The target is 5-formyltetrahydrofolate cyclo-ligase from Pseudomonadota.

Target sequence: MSTVSGKDERKSDLRARLVAERQRLTAARRQQLDDQICAHLQRLADRDEGENLAAYIAFNGEPDLMPALEALHHAGRRILLPVVNDQRMHFLRWTPDMAMRPNRFGIPEPVGGPECPPDRLHLVFMPLVAFSPIGTRLGMGAGFYDRTFGFRLDDPDAGPRLVGTAYALQEVDGLPADEWDVPLDAVVTDRGVRRFRA

Starting minibinder sequence: MDFLEKLYEYFSYRVMYRLVKKIALNLEGIDPEEAQKMVFNPENEEELKKYLSSEEGKKLLEEVLEEDKKEKEKRQ

This is the structural model for those sequences.
């Protein structure tokens, strides 16, 4: 076990290491952890009265939220999924019965659903590579979520609650943060929900 | 236009997602991410066509479509 915290490791090396650790999960183990994450996610979302919930389509070993998203949709919640154009991320309404098309990275995106502006979302389940005990997160480096929810840096109570979804193994002490990084309000892991803000 | 474009247009995401999961369960050594790449990455179009033309792939697709039809009827 390394005694060096994540703050001494370059972000690119940390990303590579944690993505590799996540990809080493067996299919059976991944399914168990995804089931736990979905259960905790659904309980968290059930306590939130907001209508508009954004999530993502799992890619690159990210937790698969789809069973929870289908359940929330059938319970009457509006599910929004990201569509990326150039450097911008837009959230379009998703339903299980709609067609979706992959973007150039092979990630399925909704086609033609109504758009929901980021400040009108109530809850955002977002992917990450690493998170810290205090709610710092590390993404894949493209900065889409930080740019999209950057308004939170000026007003921490504006817009949706930002909830990371991750395996517990993705927790890292001393994760470096830049001034434009938007912190998490909570994280859902296979071990439960951890809140960084009340 | 091509095979993938027609596939994505014809089938709902629920069908495509379940296809991914079934491929991952039925093919030894393929995890869900590899199955997703097989289905949704254009570079893998020929691999997907070959699989879906096979006896195993046709049966799997029929199972997914039948399950989807039953679920729609229950949720109507």
């Amino acid at each position: 076990m390394s005694t060096v915290s994540g703050k001494d490791e370059r972000k690119s090396d940390l990303r590579a290491r944690l993505v590799a650790e996540r990809q080493r999960l067996t299919a059976a183990r991944r399914q168990q952890l995804d089931d736990q994450i979905c259960a905790h996610l659904q309980r968290l979302a059930d306590r939130d009265e907001g209508e508009n919930l954004a999530a993502y389509i799992a890619f690159n070993g990210e937790p698969d939220l789809m069973p929870a998203l289908e359940a929330l949709h059938h319970a009457g919640r509006r599910i929004l999924l990201p569509v990326v154009n150039d450097q911008r991320m837009h959230f379009l309404r998703w339903t299980p019965d709609m067609a979706m098309r992959p973007n150039r990275f092979g990630i399925p995106e909704p086609v033609g659903g109504p758009e929901c502006p980021p400040d009108r979302l109530h809850l955002v389940f977002m992917p990450l590579v690493a998170f810290s005990p205090i709610g710092t997160r590390l993404g894949m480096g493209a900065g889409f979520y930080d740019r999209t929810f950057g308004f939170r840096l000026d007003d921490p109570d504006a817009g949706p609650r930002l909830v990371g979804t991750a395996y517990a193994l993705q927790e890292v002490d001393g994760l470096p943060a830049d001034e434009w990084d938007v912190p998490l309000d909570a994280v859902v892991t296979d071990r439960g929900v951890r809140r960084f803000r009340a | 236009m091509d095979f993938l474009e027609k596939l994505y247009e014809y089938f709902s995401y629920r069908v495509m997602y379940r296809l991914v999961k079934k491929i991952a369960l039925n093919l030894e050594g393929i995890d869900p991410e590899e199955a997703q790449k097989m289905v949704f990455n254009p570079e893998n179009e020929e691999e997907l066509k070959k699989y879906l033309s096979s006896e195993e792939g046709k049966k799997l697709l029929e199972e997914v479509l039948e399950e989807d039809k039953k679920e729609k009827e229950k949720r109507q």

All structures and outcomes here are computed predictions, and none has been checked by experiment.

## Candidate 1: position 5

The mutation is E to Q at position 5, in the binder's first helix, where the glutamate only grazes target R101. The modelled interface deteriorates sharply, and the binder can no longer be placed reliably. Glutamine has a similar shape but no charge, so attraction to the arginine may matter, though so faint a contact hardly explains so large a loss. The starting sequence remains the working design.

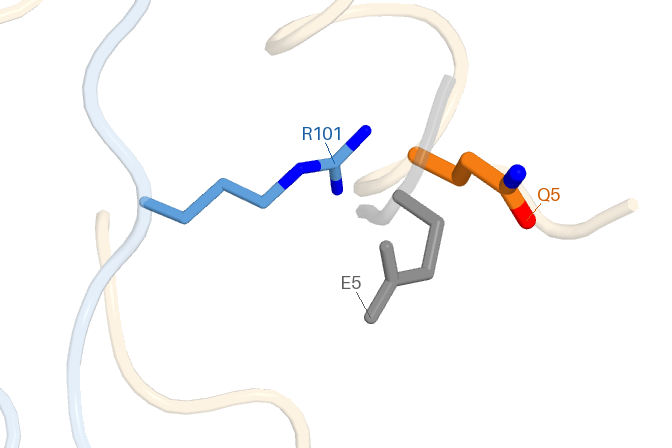
E to Q at position 5 beside target R101, with the old side chain gray, the new one orange and the target blue. In every panel, a dashed line is a polar contact in that particular model; the text follows the consensus of the predictions, so the two can differ.

## Candidate 2: position 33

In helix 3, E to N at position 33 replaces a glutamate that rests against target N60 and hydrogen-bonds to its backbone. The modelled interface improves, and this becomes the working design. The asparagine bonds to the backbone of target G61 instead. A shorter, neutral polar group probably suits this loop better.

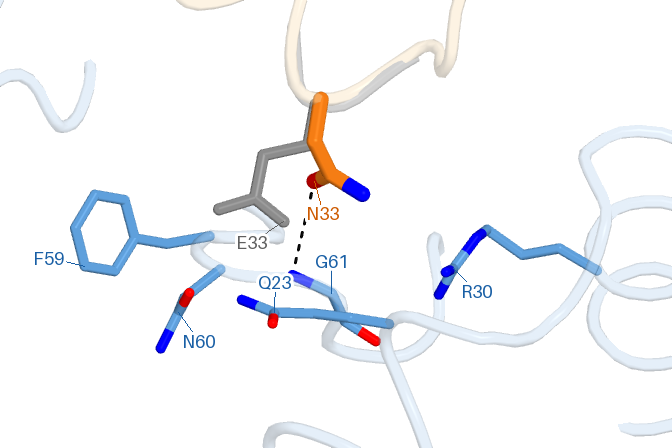
E to N at position 33, with target F59, N60 and G61.

## Candidate 3: positions 9 and 13

This candidate combines E to I at position 9 with Y to S at position 13. Binder E9 brushes target A99, while binder Y13 lies against target I57, M66, W94, M100 and P108 and pairs backbone to backbone with M98.

The modelled interface improves, and both mutations are kept. The serine hydrogen-bonds to target W94, nestles against W94, P96 and M100, and makes backbone bonds with P96 as well as M98. The isoleucine just reaches target R101, and binder N33 picks up target N60. A small residue may let the backbones pair more closely, but neither mutation is tested alone.

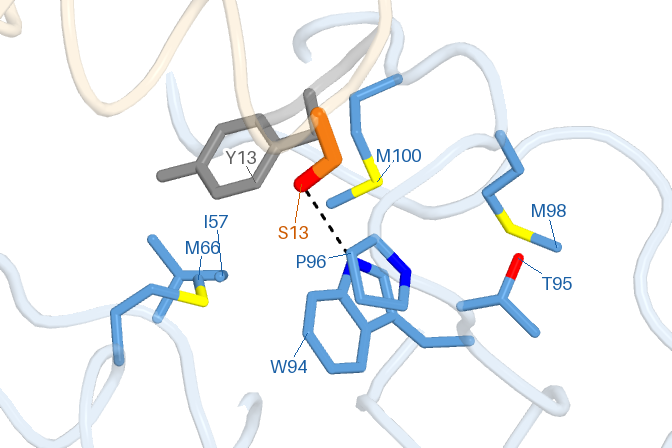
Y to S at position 13, among target residues including W94, P96, M98 and M100.

## Candidate 4: positions 10, 40 and 41

The mutations are Y to G at position 10, F to Y at position 40 and N to S at position 41. Of the old residues, only F40 has steady contacts, with target P102 and P108. Together they improve the modelled interface, and all enter the working design. The new tyrosine keeps both prolines, the serine skims target G106 and the glycine stays out of contact. Binder I9 settles against target R101, while binder N33 loses its bond to target N60. These small shifts point to no single cause.

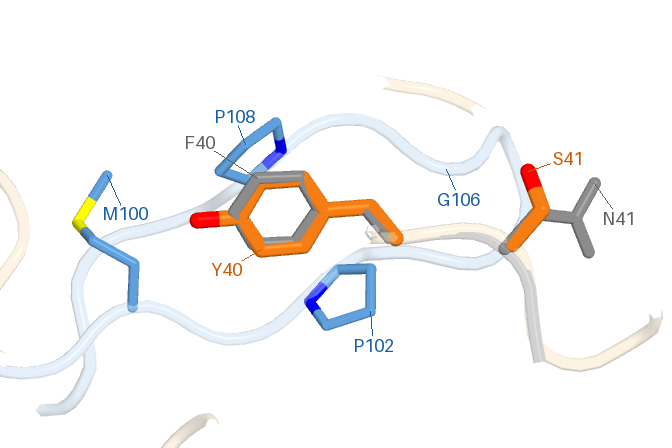
F to Y at position 40 and N to S at position 41, near target P102, G106 and P108.

## Candidate 5: position 40

Y to F at position 40 removes just the hydroxyl from the ring lying on target P102 and P108. The modelled interface deteriorates, so tyrosine stays. Phenylalanine sits against target G106 and P108, and the contacts of binder helix 1 rearrange. The hydroxyl may help position the ring, although it shows no hydrogen bond to the target.

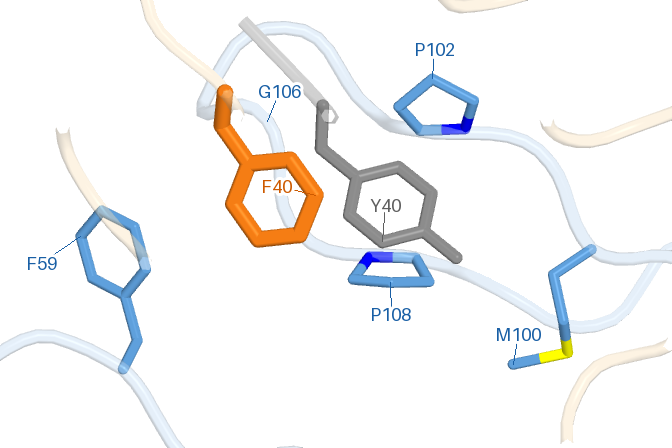
Y to F at position 40, with target P102, G106 and P108.

## Candidate 6: position 8

Binder Y8 leans on target P102, and here the mutation is Y to G at position 8. The modelled interface deteriorates, and the change is dropped. Glycine makes no lasting contact, and binder I9 and R14 come away from target R101 and E70, respectively. Losing a ring that stacks well on proline is a likely cause, and glycine may also loosen the helix.

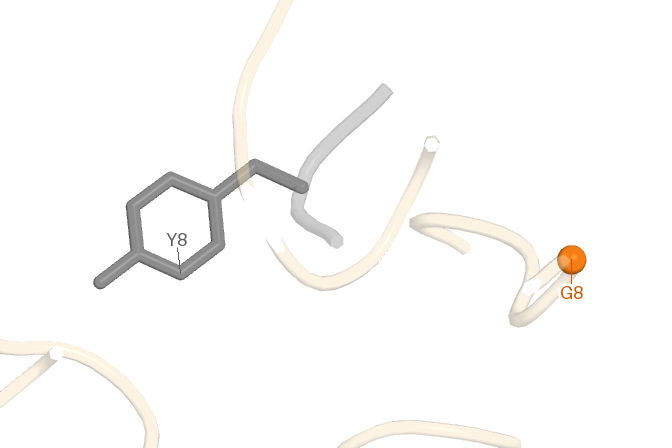
Y to G at position 8, with the old binder laid onto the new pose and no target residue near enough to draw.

## Candidate 7: positions 45 and 75

E to P at position 45 comes with R to Q at position 75. Binder E45, in helix 4, has no steady partner, and binder R75, in helix 5, rests on target H74. The pair improves the modelled interface and is carried forward.

Glutamine keeps the histidine contact and adds a hydrogen bond, while proline stays off the target. Elsewhere, binder D31 forms a salt bridge with target R30, though binder D68 approaches the similarly charged target D97. The new bonds or a stiffer backbone could account for the gain, and the mutations' effects cannot be separated.

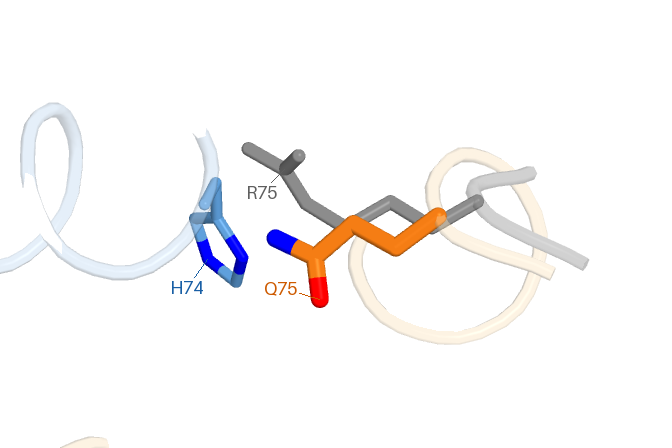
R to Q at position 75, next to target H74.

## Candidate 8: positions 21 and 41

This candidate carries K to H at position 21 and S to K at position 41. Binder K21 hydrogen-bonds to target Q31 and forms a salt bridge with D64, and binder S41 grazes target G106. The modelled interface holds about level, leaving the working design unchanged. Histidine scarcely reaches target D64, but the new lysine and binder Y40 both settle against target G106. A loss at one site may offset a gain at the other.

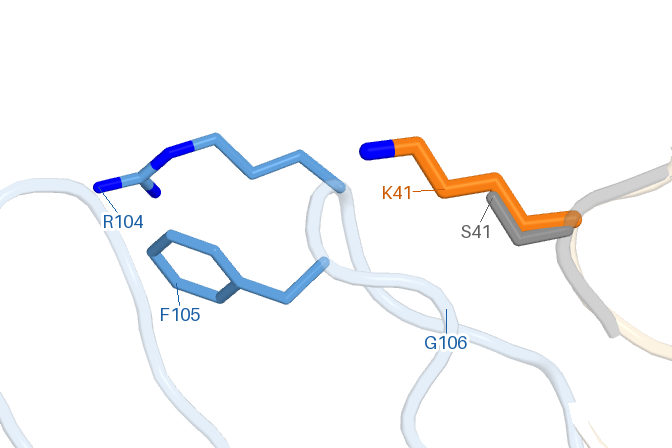
S to K at position 41, beside target R104, F105 and G106.

## Candidate 9: positions 17 and 33

Y to W at position 17 is paired with N to Y at position 33. Binder Y17 lies against target D64 and M66, hydrogen-bonding to the former, and binder N33 bonds to the backbone of target G61. The modelled interface deteriorates, and neither is kept.

Tryptophan preserves the old contacts and adds target P67. The new tyrosine covers target F59 and N60 without the backbone bond, and the salt bridge to target R30 disappears. Extra packing seems not to repay the lost polar contacts, though either mutation could be responsible.

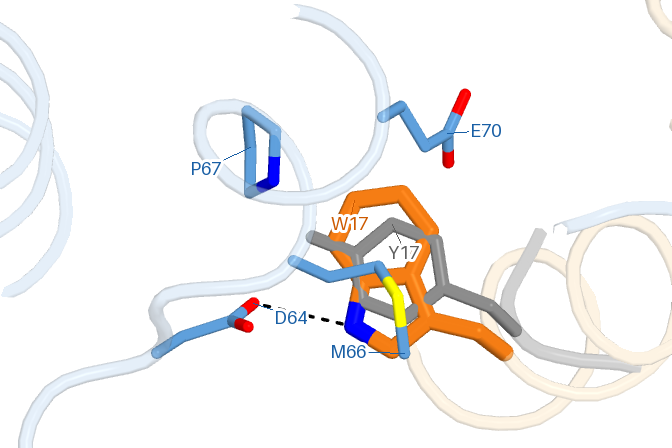
Y to W at position 17, with target D64, M66, P67 and E70.

## Candidate 10: positions 8, 13 and 33

The mutations are Y to W at position 8, S to I at position 13 and N to R at position 33. The old residues meet, in order, target P102, the target stretch from W94 to M100, and the backbone of target G61. The modelled interface deteriorates severely, and the set is discarded. With no dependable bound structure, new contacts cannot be read. Branched isoleucine might crowd the backbone pairing, but all three replacements add bulk.

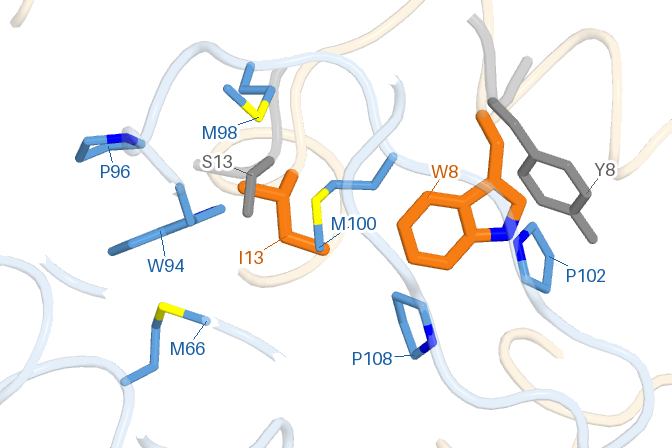
S to I at position 13 and Y to W at position 8, with target W94, P96, M98, M100 and P102.

## Candidate 11: positions 5, 21 and 40

Here E to W at position 5 joins K to N at position 21 and Y to L at position 40. In the working design, E5 now forms a salt bridge with target R101, K21 engages target Q31 and D64, and Y40 covers target P102 and P108. A large deterioration of the modelled interface follows, and nothing is retained. The binder's placement becomes uncertain, plausibly because charge pairs and an aromatic contact are removed together.

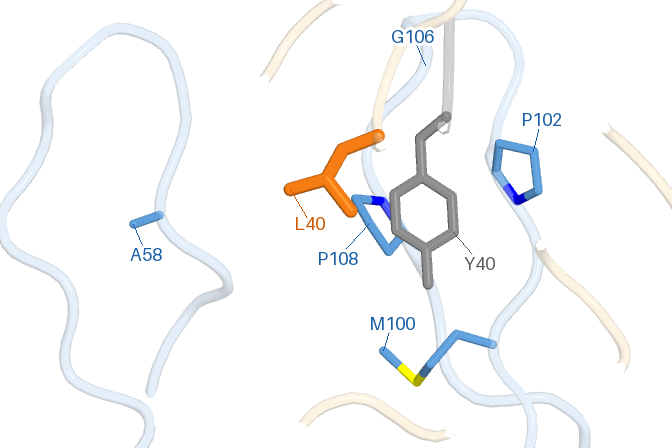
Y to L at position 40, near target P102, G106 and P108.

## Candidate 12: positions 5 and 8

E to Y at position 5 and Y to I at position 8 replace the partners of target R101 and P102. The modelled interface deteriorates greatly, so the working design stands. Neither new residue stays in touch with the target. Binder Q36 gains target P108, but binder I9, D31 and N33 lose contacts. This spread suggests that helix 1 helps orient the whole binder.

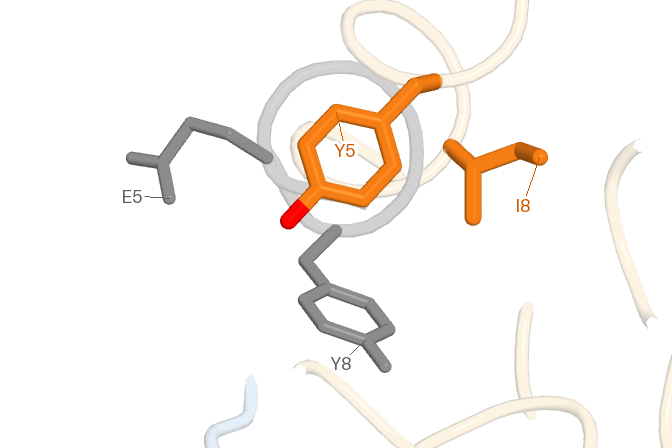
Y to I at position 8 and E to Y at position 5, with the old binder laid onto the new pose and no target residue close enough to show.

## Candidate 13: positions 8, 40 and 72

This candidate makes Y to V at position 8, Y to M at position 40 and K to H at position 72. Both tyrosines touch target P102, binder Y40 also meets target P108, and the lysine brushes target D97. The modelled interface deteriorates steeply, and the mutations are set aside. No trustworthy complex emerges. Taking both rings off the prolines is a reasonable explanation, although the histidine cannot be excluded.

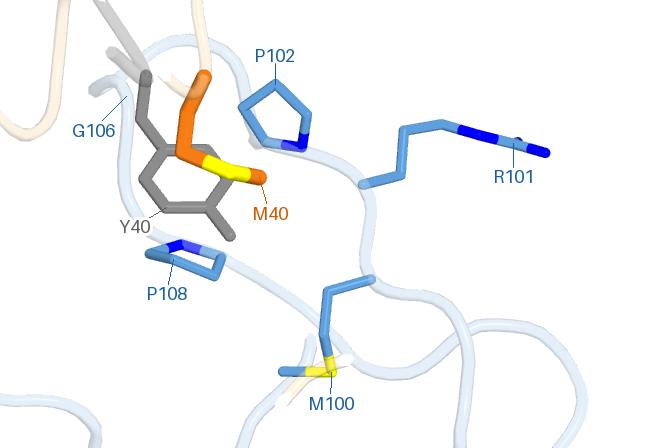
Y to M at position 40, with target M100, P102 and P108.

## Candidate 14: positions 9, 13 and 33

The mutations are I to K at position 9, S to F at position 13 and N to E at position 33. The isoleucine rests on target R101, the serine bonds to target W94, P96 and M98, and the asparagine to target G61. The modelled interface deteriorates, and none is adopted.

Phenylalanine packs broadly and keeps the backbone pairing, but cannot hydrogen-bond to target W94. Glutamate bonds to the backbone of target N60 and G61, lysine only skims target A99, and the salt bridges to target R101 and R30 are lost. Repulsion between the lysine and target R101 may contribute, as may the missing serine hydroxyl.

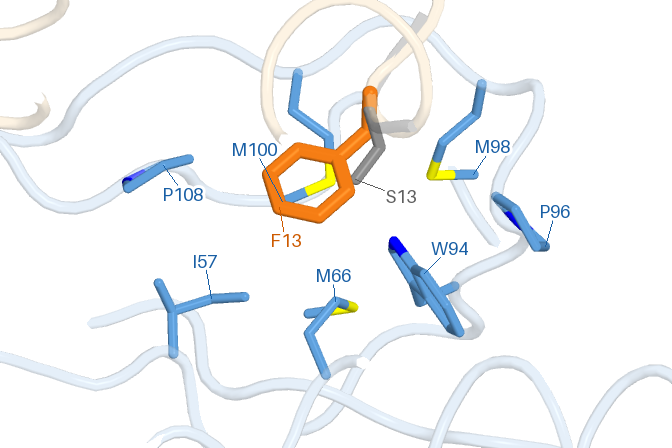
S to F at position 13, among target I57, M66, W94, M100 and P108.

## Candidate 15: position 33

N to S at position 33 shortens the side chain that bonds to the backbone of target G61. The modelled interface is essentially unchanged, and the working design keeps asparagine. Serine bonds to the backbone of both target N60 and G61, while binder Q36 and K37 reach target P108 and F59. Either small polar residue appears to serve, and the added contacts bring no clear benefit.

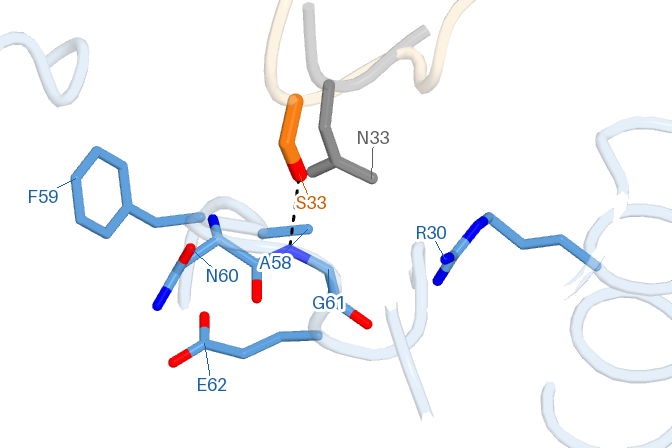
N to S at position 33, beside target F59, N60 and G61.

## Candidate 16: position 8

Y to I at position 8 now appears alone, replacing the ring on target P102. The modelled interface deteriorates, and tyrosine is retained. Isoleucine still touches the proline, but the salt bridge to target R30 is lost. A flat ring probably fits here better than a branched chain. The larger loss in candidate 12 suggests that its mutation at position 5 does further harm.

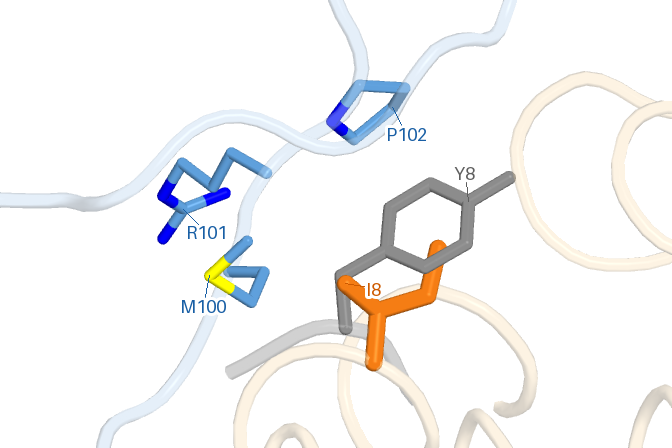
Y to I at position 8, with target M100, R101 and P102.

## Candidate 17: positions 12 and 41

S to Y at position 12 and S to Q at position 41 alter binder loop residues that, respectively, sit against target D97 and graze target G106. The modelled interface deteriorates drastically, and both are rejected. The binder has no reliable placement, so contacts offer no explanation. Since position 41 accepts a long side chain in candidate 8, crowding at position 12 is the likelier cause, though it is not isolated.

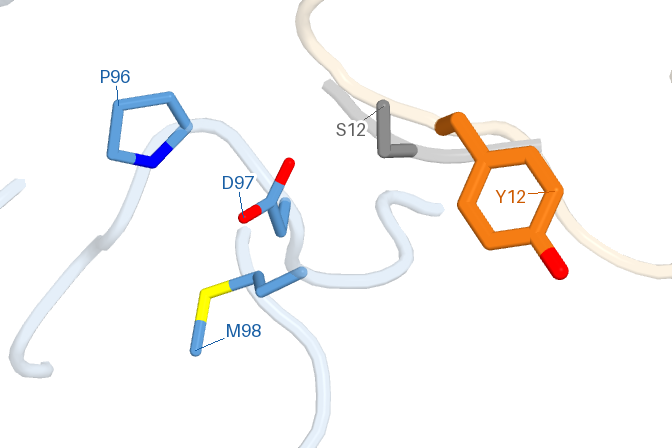
S to Y at position 12, near target P96, D97 and M98.

## The resulting design

Candidate 7 is the best overall, with a modelled interface greatly improved over the start. It carries I9, G10, S13, N33, Y40, S41, P45 and Q75, accumulated through candidates 2, 3, 4 and 7.

Final sequence: MDFLEKLYIGFSSRVMYRLVKKIALNLEGIDPNEAQKMVYSPENPEELKKYLSSEEGKKLLEEVLEEDKKEKEKQQ

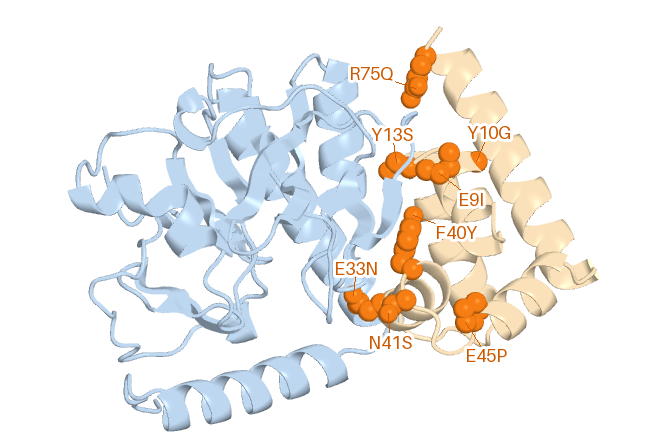
The whole final complex, with the target pale blue, the binder pale orange and side chains that differ from the start as orange spheres.

## What this target wants

The predictions favor a binder whose helix 2 pairs with the backbone of target P96 and M98, with a small polar residue at position 13 bonding to target W94. Along that helix, binder R14, R18 and K21 supply positive charges for target D97, E70 and D64, and binder Y17 lies on target D64 and M66. These roles rest on modelled contacts and, for some, combined mutations.

Single mutations give firmer support to tyrosines at binder positions 8 and 40 against the target's prolines, glutamate at position 5 near target R101, and a short, neutral hydrogen-bonding residue at position 33. Binder I9, D31 and Q75 add contacts with target R101, R30 and H74, though their individual worth is untested.

The predictions disfavor neutralizing binder position 5 or removing the ring at position 8 or the hydroxyl at position 40. With less certainty, they also disfavor bulky side chains at positions 12, 13 and 33, even where those add packing.